Interviewer: The target is a DUF4404 family protein from a Deltaproteobacteria bacterium: MEHSDAYIVGRLIERLRLLIAISDEVPTETKLQAQGILKMFEAEVADAEGEHDRAQVRAHYALLYDDLAPYADLEALLSAMRTFISYL

The starting nanobody, numbered sequentially along its chain, is: DVQLVESGGGLVQPGGSLRLSCAASGFTFRYPYMSWFRQAPGKEREFIGAISKSGGSTYYADSEKGRFTISRDNSKNTLYLQMNSLRPEDTAVYYCAAIVLLRPGSLDWVDYWGQGTLVTVSS

Computed backbone of the complex, before any changes:
């Protein structure tokens, strides 16, 4: 059974939320900021319609990437997620 | 080769306590995130919680807060689940899991599973 890109992104968001929470390397302040952005990102992915909304999704993804890309496990998940965001 | 072997399951009365162990071999705990899941008869496998590579941070499913504690001893390559105040609803096969992100984009995010240990909570 095929899953929609939004469903797949939602599942990857759940994994990202968990890995941020249990990271040994991400500073506490960065964890809090990233979790806040992730909550907004999740809501936007669920409700995205039209080009403006998709641009907003990509903008929040970029903020998450800036915060988390220095950490290899988190960057790997973000890179996997980017593929599906490109199709939204 | 990575192996995860759970132990410590058995029959316990309601209100009792039990500690499960998961012996890991072929891969060090310092690199994998570790987690516990359970599967009650006729139900889907349910996430209990996870622990950081160092053991310094834990995350629990909301339904399990306060009764279960996850810890690890990296010198022994062992993951633990301390279960207190057990109820008949906790009857399940308990699984150890390791996450090393072999397939980051997969819907099957757990990379290695143990064979499970049965916990039965009954009078």
């Amino acid at each position: 059974m095929e899953h929609s890109d939004a469903y797949i992104v939602g599942r990857l968001i759940e994994r990202l939320r968990l890995l941020i929470a249990i990271s040994d390397e991400v500073p506490t302040e960065t964890k809090l900021q990233a979790q806040g952005i992730l909550k907004m990102f999740e809501a936007e992915v669920a409700d995205a319609e039209g080009e403006h909304d998709r641009a907003q999704v990509r903008a929040h993804y970029a903020l998450l990437y800036d915060d988390l890309a220095p950490y290899a496990d988190l960057e790997a998940l973000l890179s996997a997620m980017r593929t599906f965001i490109s199709y939204l | 080769d990575v192996q995860l072997v759970e132990s410590g399951g058995g029959l316990v009365q309601p209100g009792g306590s039990l500690r499960l162990s998961c012996a890991a071999s072929g891969f060090t705990f310092r690199y994998p995130y570790m987690s516990w899941f359970r599967q009650a008869p006729g139900k889907e496998r349910e996430f209990i919680g996870a622990i950081s590579k160092s053991g310094g941070s834990t995350y629990y499913a909301d339904s399990e807060k306060g009764r279960f504690t996850i810890s690890r001893d990296n010198s022994k390559n062992t993951l633990y689940l301390q279960m207190n105040s057990l109820r008949p609803e906790d009857t399940a096969v308990y699984y150890c899991a390791a996450i090393v992100l072999l397939r980051p984009g997969s819907l099957d995010w757990v990379d290695y599973w143990g064979q499970g240990t049965l916990v039965t909570v009954s009078s």

Designer: The structures and binding changes are a computer's predictions, not observations.

Interviewer: Is Ser52Asp+Leu107Glu in the binder a favourable change?

Designer: No, it is predicted to be very unfavourable, so the starting design remains the parent. There, Ser52 in CDR2 rests against target Ile22 and hydrogen-bonds to Asp24, while Leu107 in CDR3 meets target His3, Tyr7 and Arg11. The variant has no reliable placement. An aspartate beside target Asp24 may be repelled, but either replacement could be responsible.

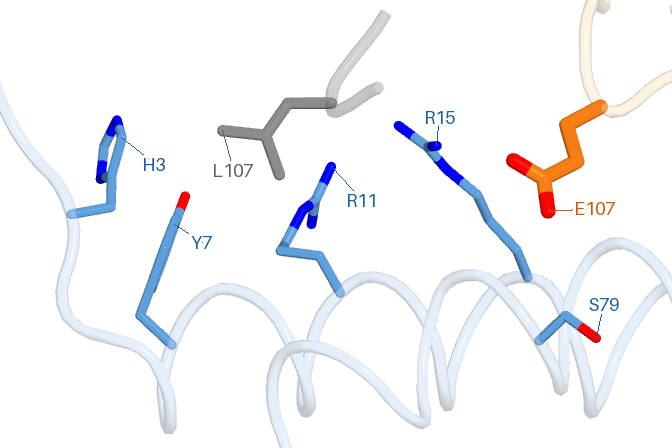
Leu107Glu is overlaid on the parent's pose near target His3, Tyr7 and Arg11, with the old side chain gray, the new one orange and target residues blue. Throughout, dashed lines are the polar contacts of just the one model drawn; a bond that most other predictions lack is treated as absent in the text.

Interviewer: Does Tyr33Phe+Pro104Ala reduce affinity?

Designer: Yes, predicted affinity decreases, and both are dropped. Without the hydroxyl, binder residue 33 in CDR1 keeps target Ile22 and Leu19 but loses its hydrogen bond and packing with Asp73. Binder Ala104 still touches target Ala76 and adds a backbone hydrogen bond to Arg15. The cost can't be assigned to either replacement alone.

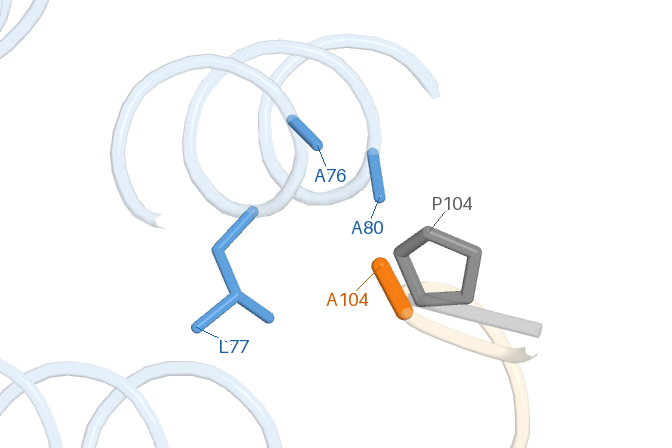
Pro104Ala is shown with target Ala76, Leu77 and Ala80.

Interviewer: Say what Trp109Phe does to the interaction.

Designer: It tightens the modelled interaction, and this variant becomes the parent. The smaller CDR3 ring stays against target Arg15 and trades Leu18 for Leu19, perhaps fitting this greasy helical surface more comfortably.

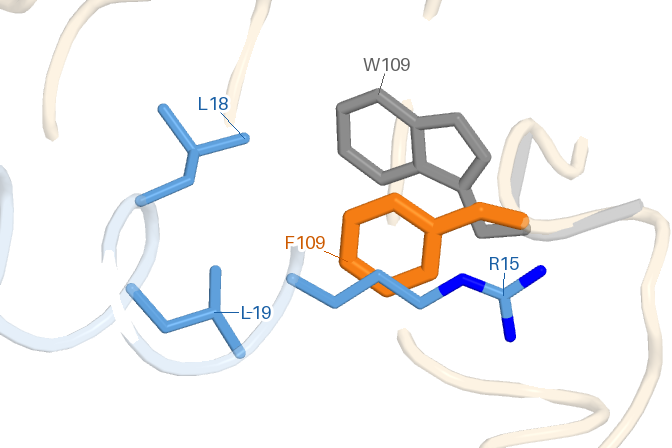
Trp109Phe is shown with target Arg15, Leu18 and Leu19.

Interviewer: Would swapping the parent for the Phe109Gln variant improve our hit?

Designer: No, a large setback is predicted, so phenylalanine stays. Its ring lies against target Arg15 and Leu19, whereas the glutamine variant finds no convincing pose. A polar amide is probably a poor substitute for an aromatic face over leucine and arginine's carbon chain.

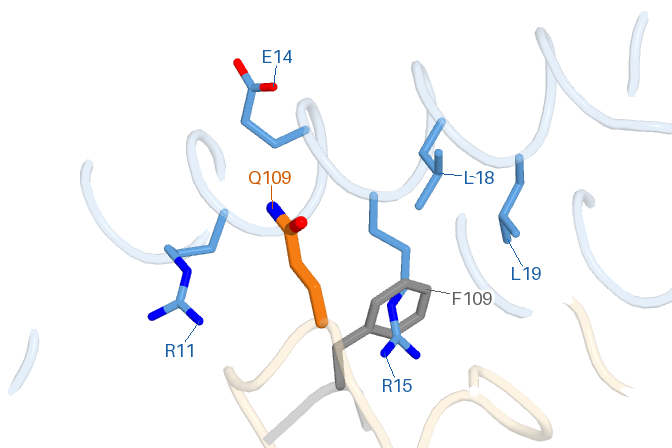
Phe109Gln is shown with target Arg15, Leu18 and Leu19.

Interviewer: Is Leu102Ile+Gly105Leu favourable for binding?

Designer: No, the prediction is unfavourable, and the parent stands. Neither side chain at CDR3 position 102 holds a steady contact. Binder Leu105 packs against target Leu12 and Ala80, which glycine only grazes, but binder Pro104 loses target Ala76 and Leu77. Despite other gains at target Arg11 and Leu18, the loop may give up more than it gets.

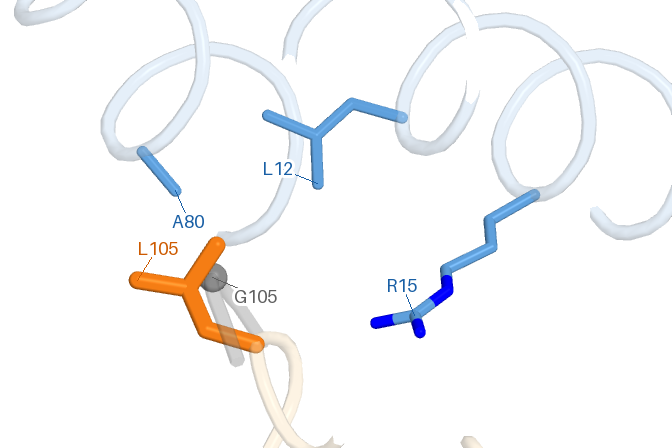
Gly105Leu is shown with target Leu12, Arg15 and Ala80.

Interviewer: Does Lys53Thr reduce affinity?

Designer: Yes, computed affinity falls sharply, so lysine stays. In the parent, this CDR2 residue forms a salt bridge with target Asp73; with threonine, the binder can't be placed confidently. Lysine's reach or charge seems to matter, though the bridge itself needn't be the whole reason.

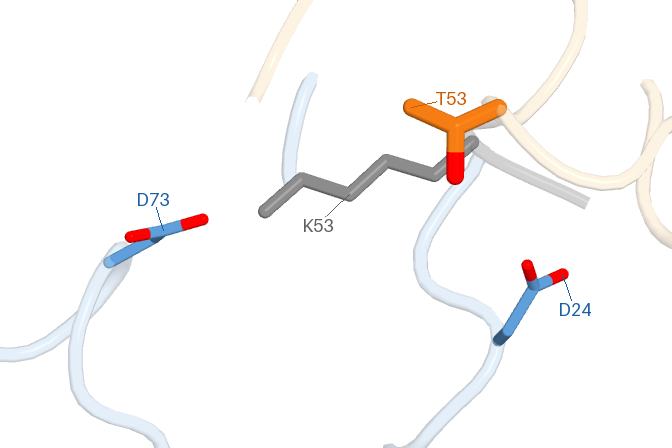
Lys53Thr is shown with target Asp24 and Asp73.

Interviewer: Say what Phe109Trp+Val110Tyr does to the interaction.

Designer: It is predicted to tighten it, giving a new parent. Binder Trp109 keeps target Arg15 and Leu19, and Tyr110 brushes target Leu18, where valine has no lasting contact. Binder Leu102 picks up target Asp73 as binder Leu101 leaves Asp73 and Leu19. With tryptophan restored, only Tyr110 differs from the start, so it appears responsible, perhaps by reshaping CDR3.

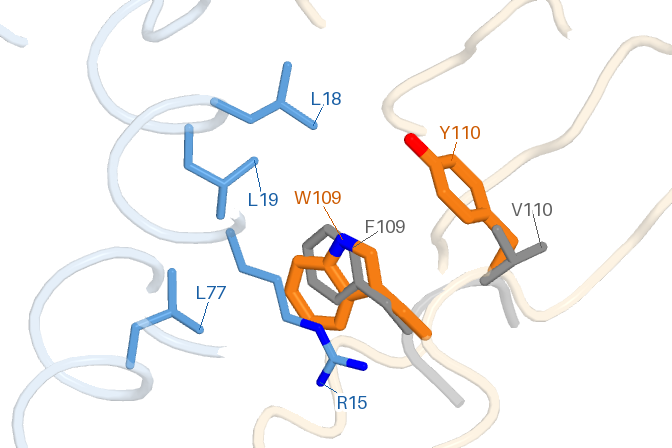
Phe109Trp+Val110Tyr is shown with target Arg15, Leu18, Leu19 and Leu77.

Interviewer: Would swapping the parent for the Gly105Leu variant improve our hit?

Designer: No, it's a lateral change in the predictions, and isn't kept. Glycine skims target Arg15, while leucine reaches a hydrophobic patch of target Leu12, Ala80 and Phe84. Other binder residues gain contacts too, so the contacts don't explain the unchanged outcome.

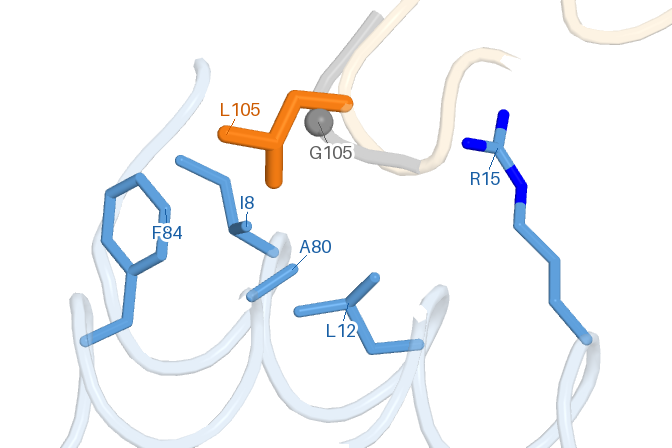
Gly105Leu is shown with target Leu12, Arg15, Ala80 and Phe84.

Interviewer: Is Tyr33Asn+Ser52Arg+Leu102Phe+Gly105Lys a favourable change?

Designer: No, it is computed to be strongly unfavourable, and is discarded. In the parent, Tyr33 and Ser52 both touch target Ile22 and hydrogen-bond to Asp73 and Asp24 respectively, while binder Leu102 meets Asp73. No dependable pose remains. Losing the ring, crowding position 52 or putting lysine near target Arg15 could each contribute.

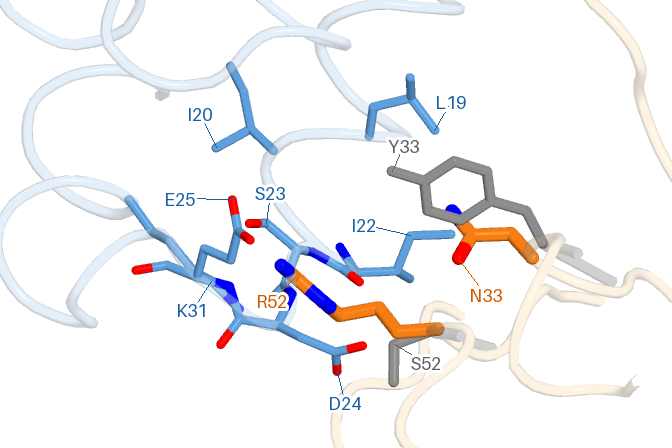
Tyr33Asn+Ser52Arg is overlaid on the parent's pose near target Leu19, Ile22 and Asp24.

Interviewer: Does Leu107Asn reduce affinity?

Designer: Yes, expected affinity drops steeply, and the parent is unchanged. Binder Leu107 leans on target His3, and the asparagine variant has no trustworthy placement. That contact hardly explains so large an effect; leucine may help support this particular version of the loop.

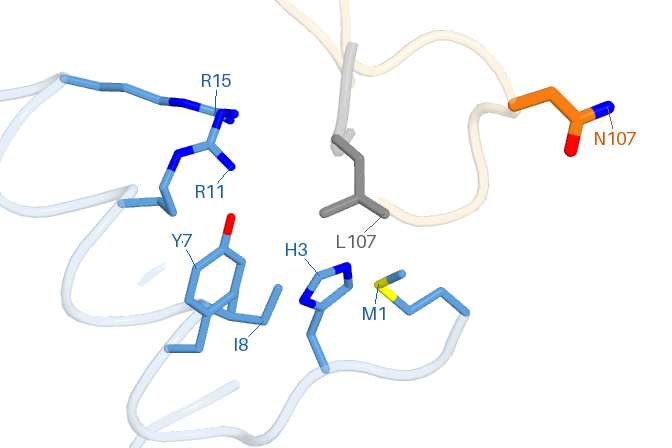
Leu107Asn is overlaid on the parent's pose near target His3, Tyr7, Ile8 and Arg11.

Interviewer: Say what Leu102Ile+Leu107Asn does to the interaction.

Designer: It greatly loosens the predicted interaction, so the pair is set aside. The parent's leucines touch target Asp73 and His3 respectively, and the variant's pose is again uncertain. Moving the side-chain branch at binder position 102 doesn't offset the asparagine here.

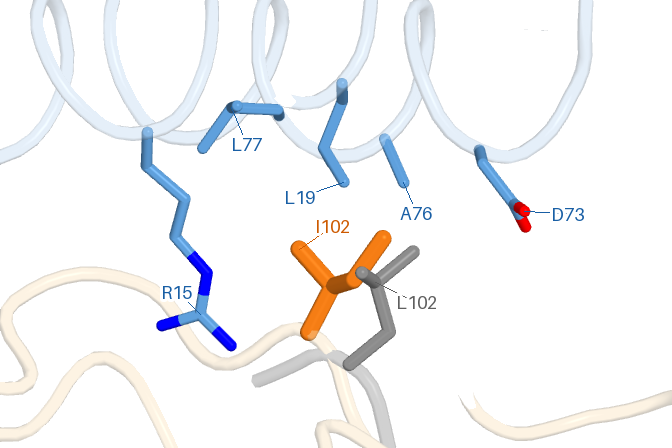
Leu102Ile is shown with target Leu19, Asp73 and Leu77.

Interviewer: Would swapping the parent for Ser52Leu+Gly105Glu improve our hit?

Designer: No, it's a major predicted setback, and the parent stays. No clear binding arrangement emerges. Leucine can't reproduce serine's hydrogen bond to target Asp24 and may crowd Ile22. Glutamate, though near target Arg15, could bring charge against the neighbouring hydrophobic patch. Their effects aren't separated.

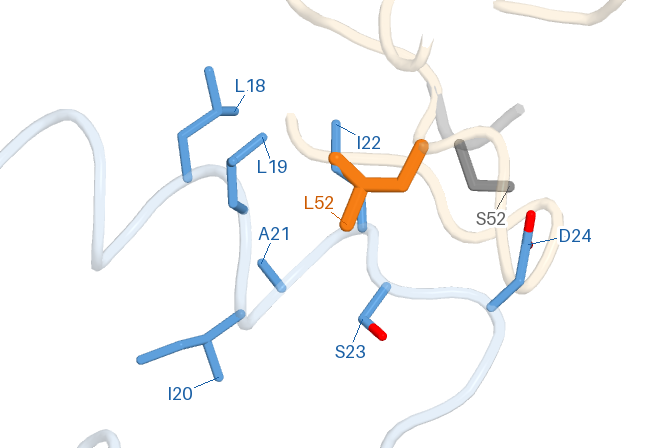
Ser52Leu is overlaid on the parent's pose near target Ile22, Ser23 and Asp24.

Interviewer: Is Gly56Leu+Thr58Ser+Tyr59Phe+Ser106Val favourable?

Designer: No, it is modelled as highly unfavourable, and none is retained. The CDR2 replacements preserve their contacts: 56 and 58 graze target Asp24 and Ile22, and 59 covers target Leu18 and Ala21. In CDR3, however, Val106 and Pro104 both lose backbone hydrogen bonds to target Arg15. That suggests a disturbed loop, without isolating Ser106Val as the cause.

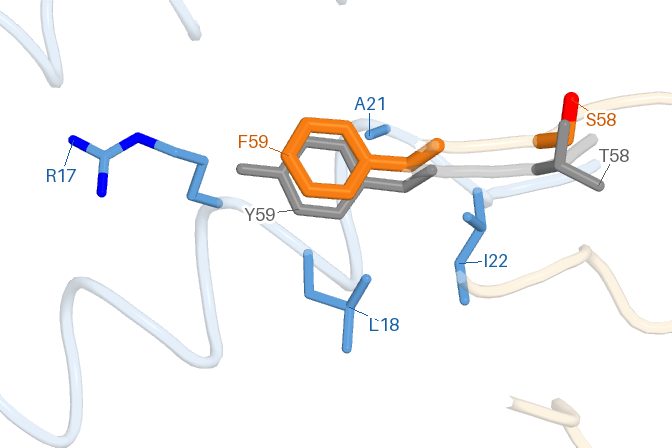
Thr58Ser+Tyr59Phe is shown with target Arg17, Leu18, Ala21 and Ile22.

Interviewer: Does Leu102Ile+Gly105Leu+Leu107Asn+Asp111Gln reduce affinity?

Designer: No, predicted affinity increases, and all four pass into the new parent. Binder Ile102 adds target Leu19 to its Asp73 contact, and Leu105 covers target Leu12, Ala80 and Phe84. Binder Asn107 exchanges packing on target His3 for a hydrogen bond to Arg11. Position 111 has no stable contact before or after.

Leu102Ile+Leu107Asn alone fares very badly, so adding Gly105Leu+Asp111Gln reverses the outcome. Leu105 may anchor the loop so that asparagine can reach its partner, but removing the charge at 111 could also matter.

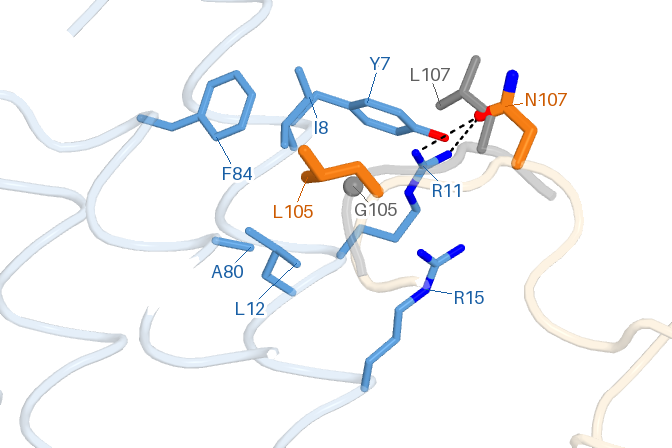
Gly105Leu+Leu107Asn is shown with target Arg11, Leu12, Ala80 and Phe84.

Interviewer: Say what Ser54Arg+Gly55Asp+Leu105Gly+Trp109Phe does to the interaction.

Designer: It severely loosens the computed interaction, and isn't adopted. The binder shifts to a different pose. Its residue 54 leaves target Asp24 for a salt bridge with Asp66, which also has binder Asp55's like charge nearby. Binder Gly105 only skims target Leu32, and residue 109 moves from target Arg15, Leu19 and Leu77 to Gln33, Gly36 and Met40. Losing the leucine's hydrophobic patch may contribute, but no single cause is established.

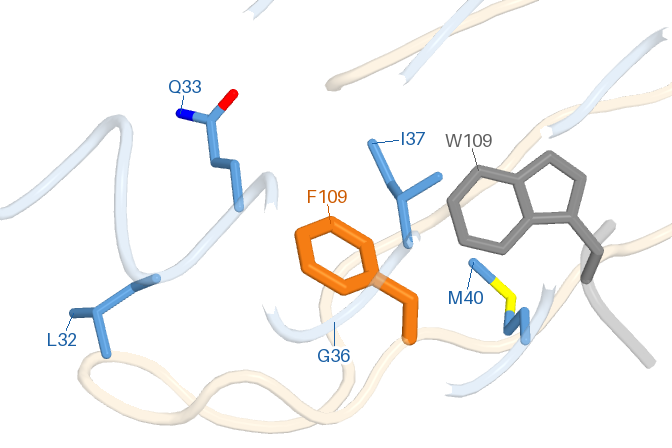
Trp109Phe is shown near target Gln33, Gly36 and Met40, with the parent overlaid on the variant's pose.

Interviewer: Would swapping the parent for Tyr33Met+Ser54Arg improve our hit?

Designer: No, it's predicted to be a lateral change, so the parent remains. Binder Met33 keeps tyrosine's packing against target Leu19 and Ile22, and Arg54, like serine, hydrogen-bonds with target Asp24. Target Asp73 loses both the tyrosine's hydrogen bond and its salt bridge with binder Lys53. Either those links are dispensable here, or arginine's added packing against Asp24 compensates.

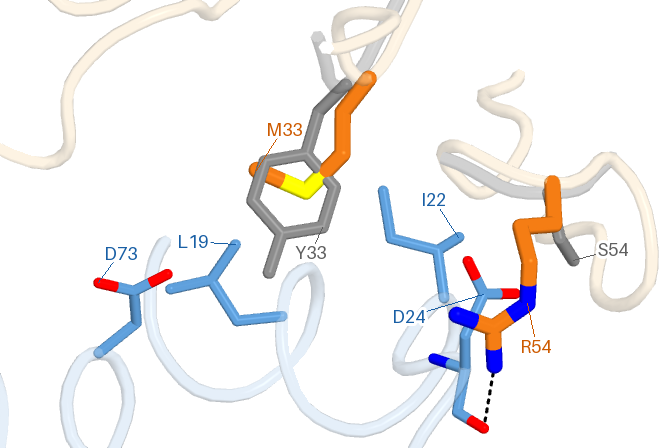
Tyr33Met+Ser54Arg is shown with target Leu19, Ile22, Asp24 and Asp73.

Interviewer: Which design is best overall?

Designer: The one carrying Leu102Ile+Gly105Leu+Leu107Asn+Val110Tyr+Asp111Gln. It is predicted to bind far better than the start, with a confidently modelled interface: DVQLVESGGGLVQPGGSLRLSCAASGFTFRYPYMSWFRQAPGKEREFIGAISKSGGSTYYADSEKGRFTISRDNSKNTLYLQMNSLRPEDTAVYYCAAIVLIRPLSNDWYQYWGQGTLVTVSS

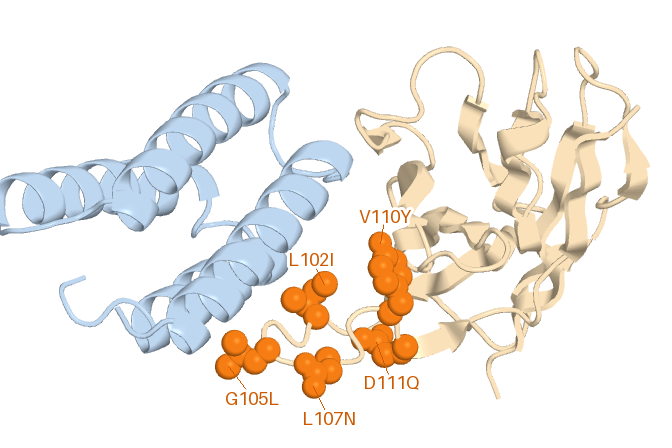
The whole final complex is shown with the target pale blue, the binder pale orange and side chains that differ from the start as orange spheres.

Interviewer: What does this target want from a binder?

Designer: The predictions favour hydrophobic cover for its helices, with polar partners for the charged residues around them. Binder Tyr33 and Tyr59 cover target Leu18, Leu19, Ala21 and Ile22, and methionine can serve at 33 alongside Arg54. Small hydrogen-bonding serines at binder positions 52 and 54 meet the target's loop at Asp24, and binder Lys53 pairs with target Asp73.

In CDR3, they favour an aromatic at 109 against target Arg15 and Leu19, tyrosine at 110, and Pro104 and Ser106 offering backbone hydrogen bonds to target Arg15. Aliphatic side chains at binder positions 102 and 105 are favoured as a set with Asn107 and Gln111.

They argue against glutamine at 109, threonine at 53 and Asn107 on its own, and less certainly against bulky or charged residues at 52, which appear only in combinations. Extra contacts alone don't ensure better predicted binding, so CDR3 replacements are best judged together.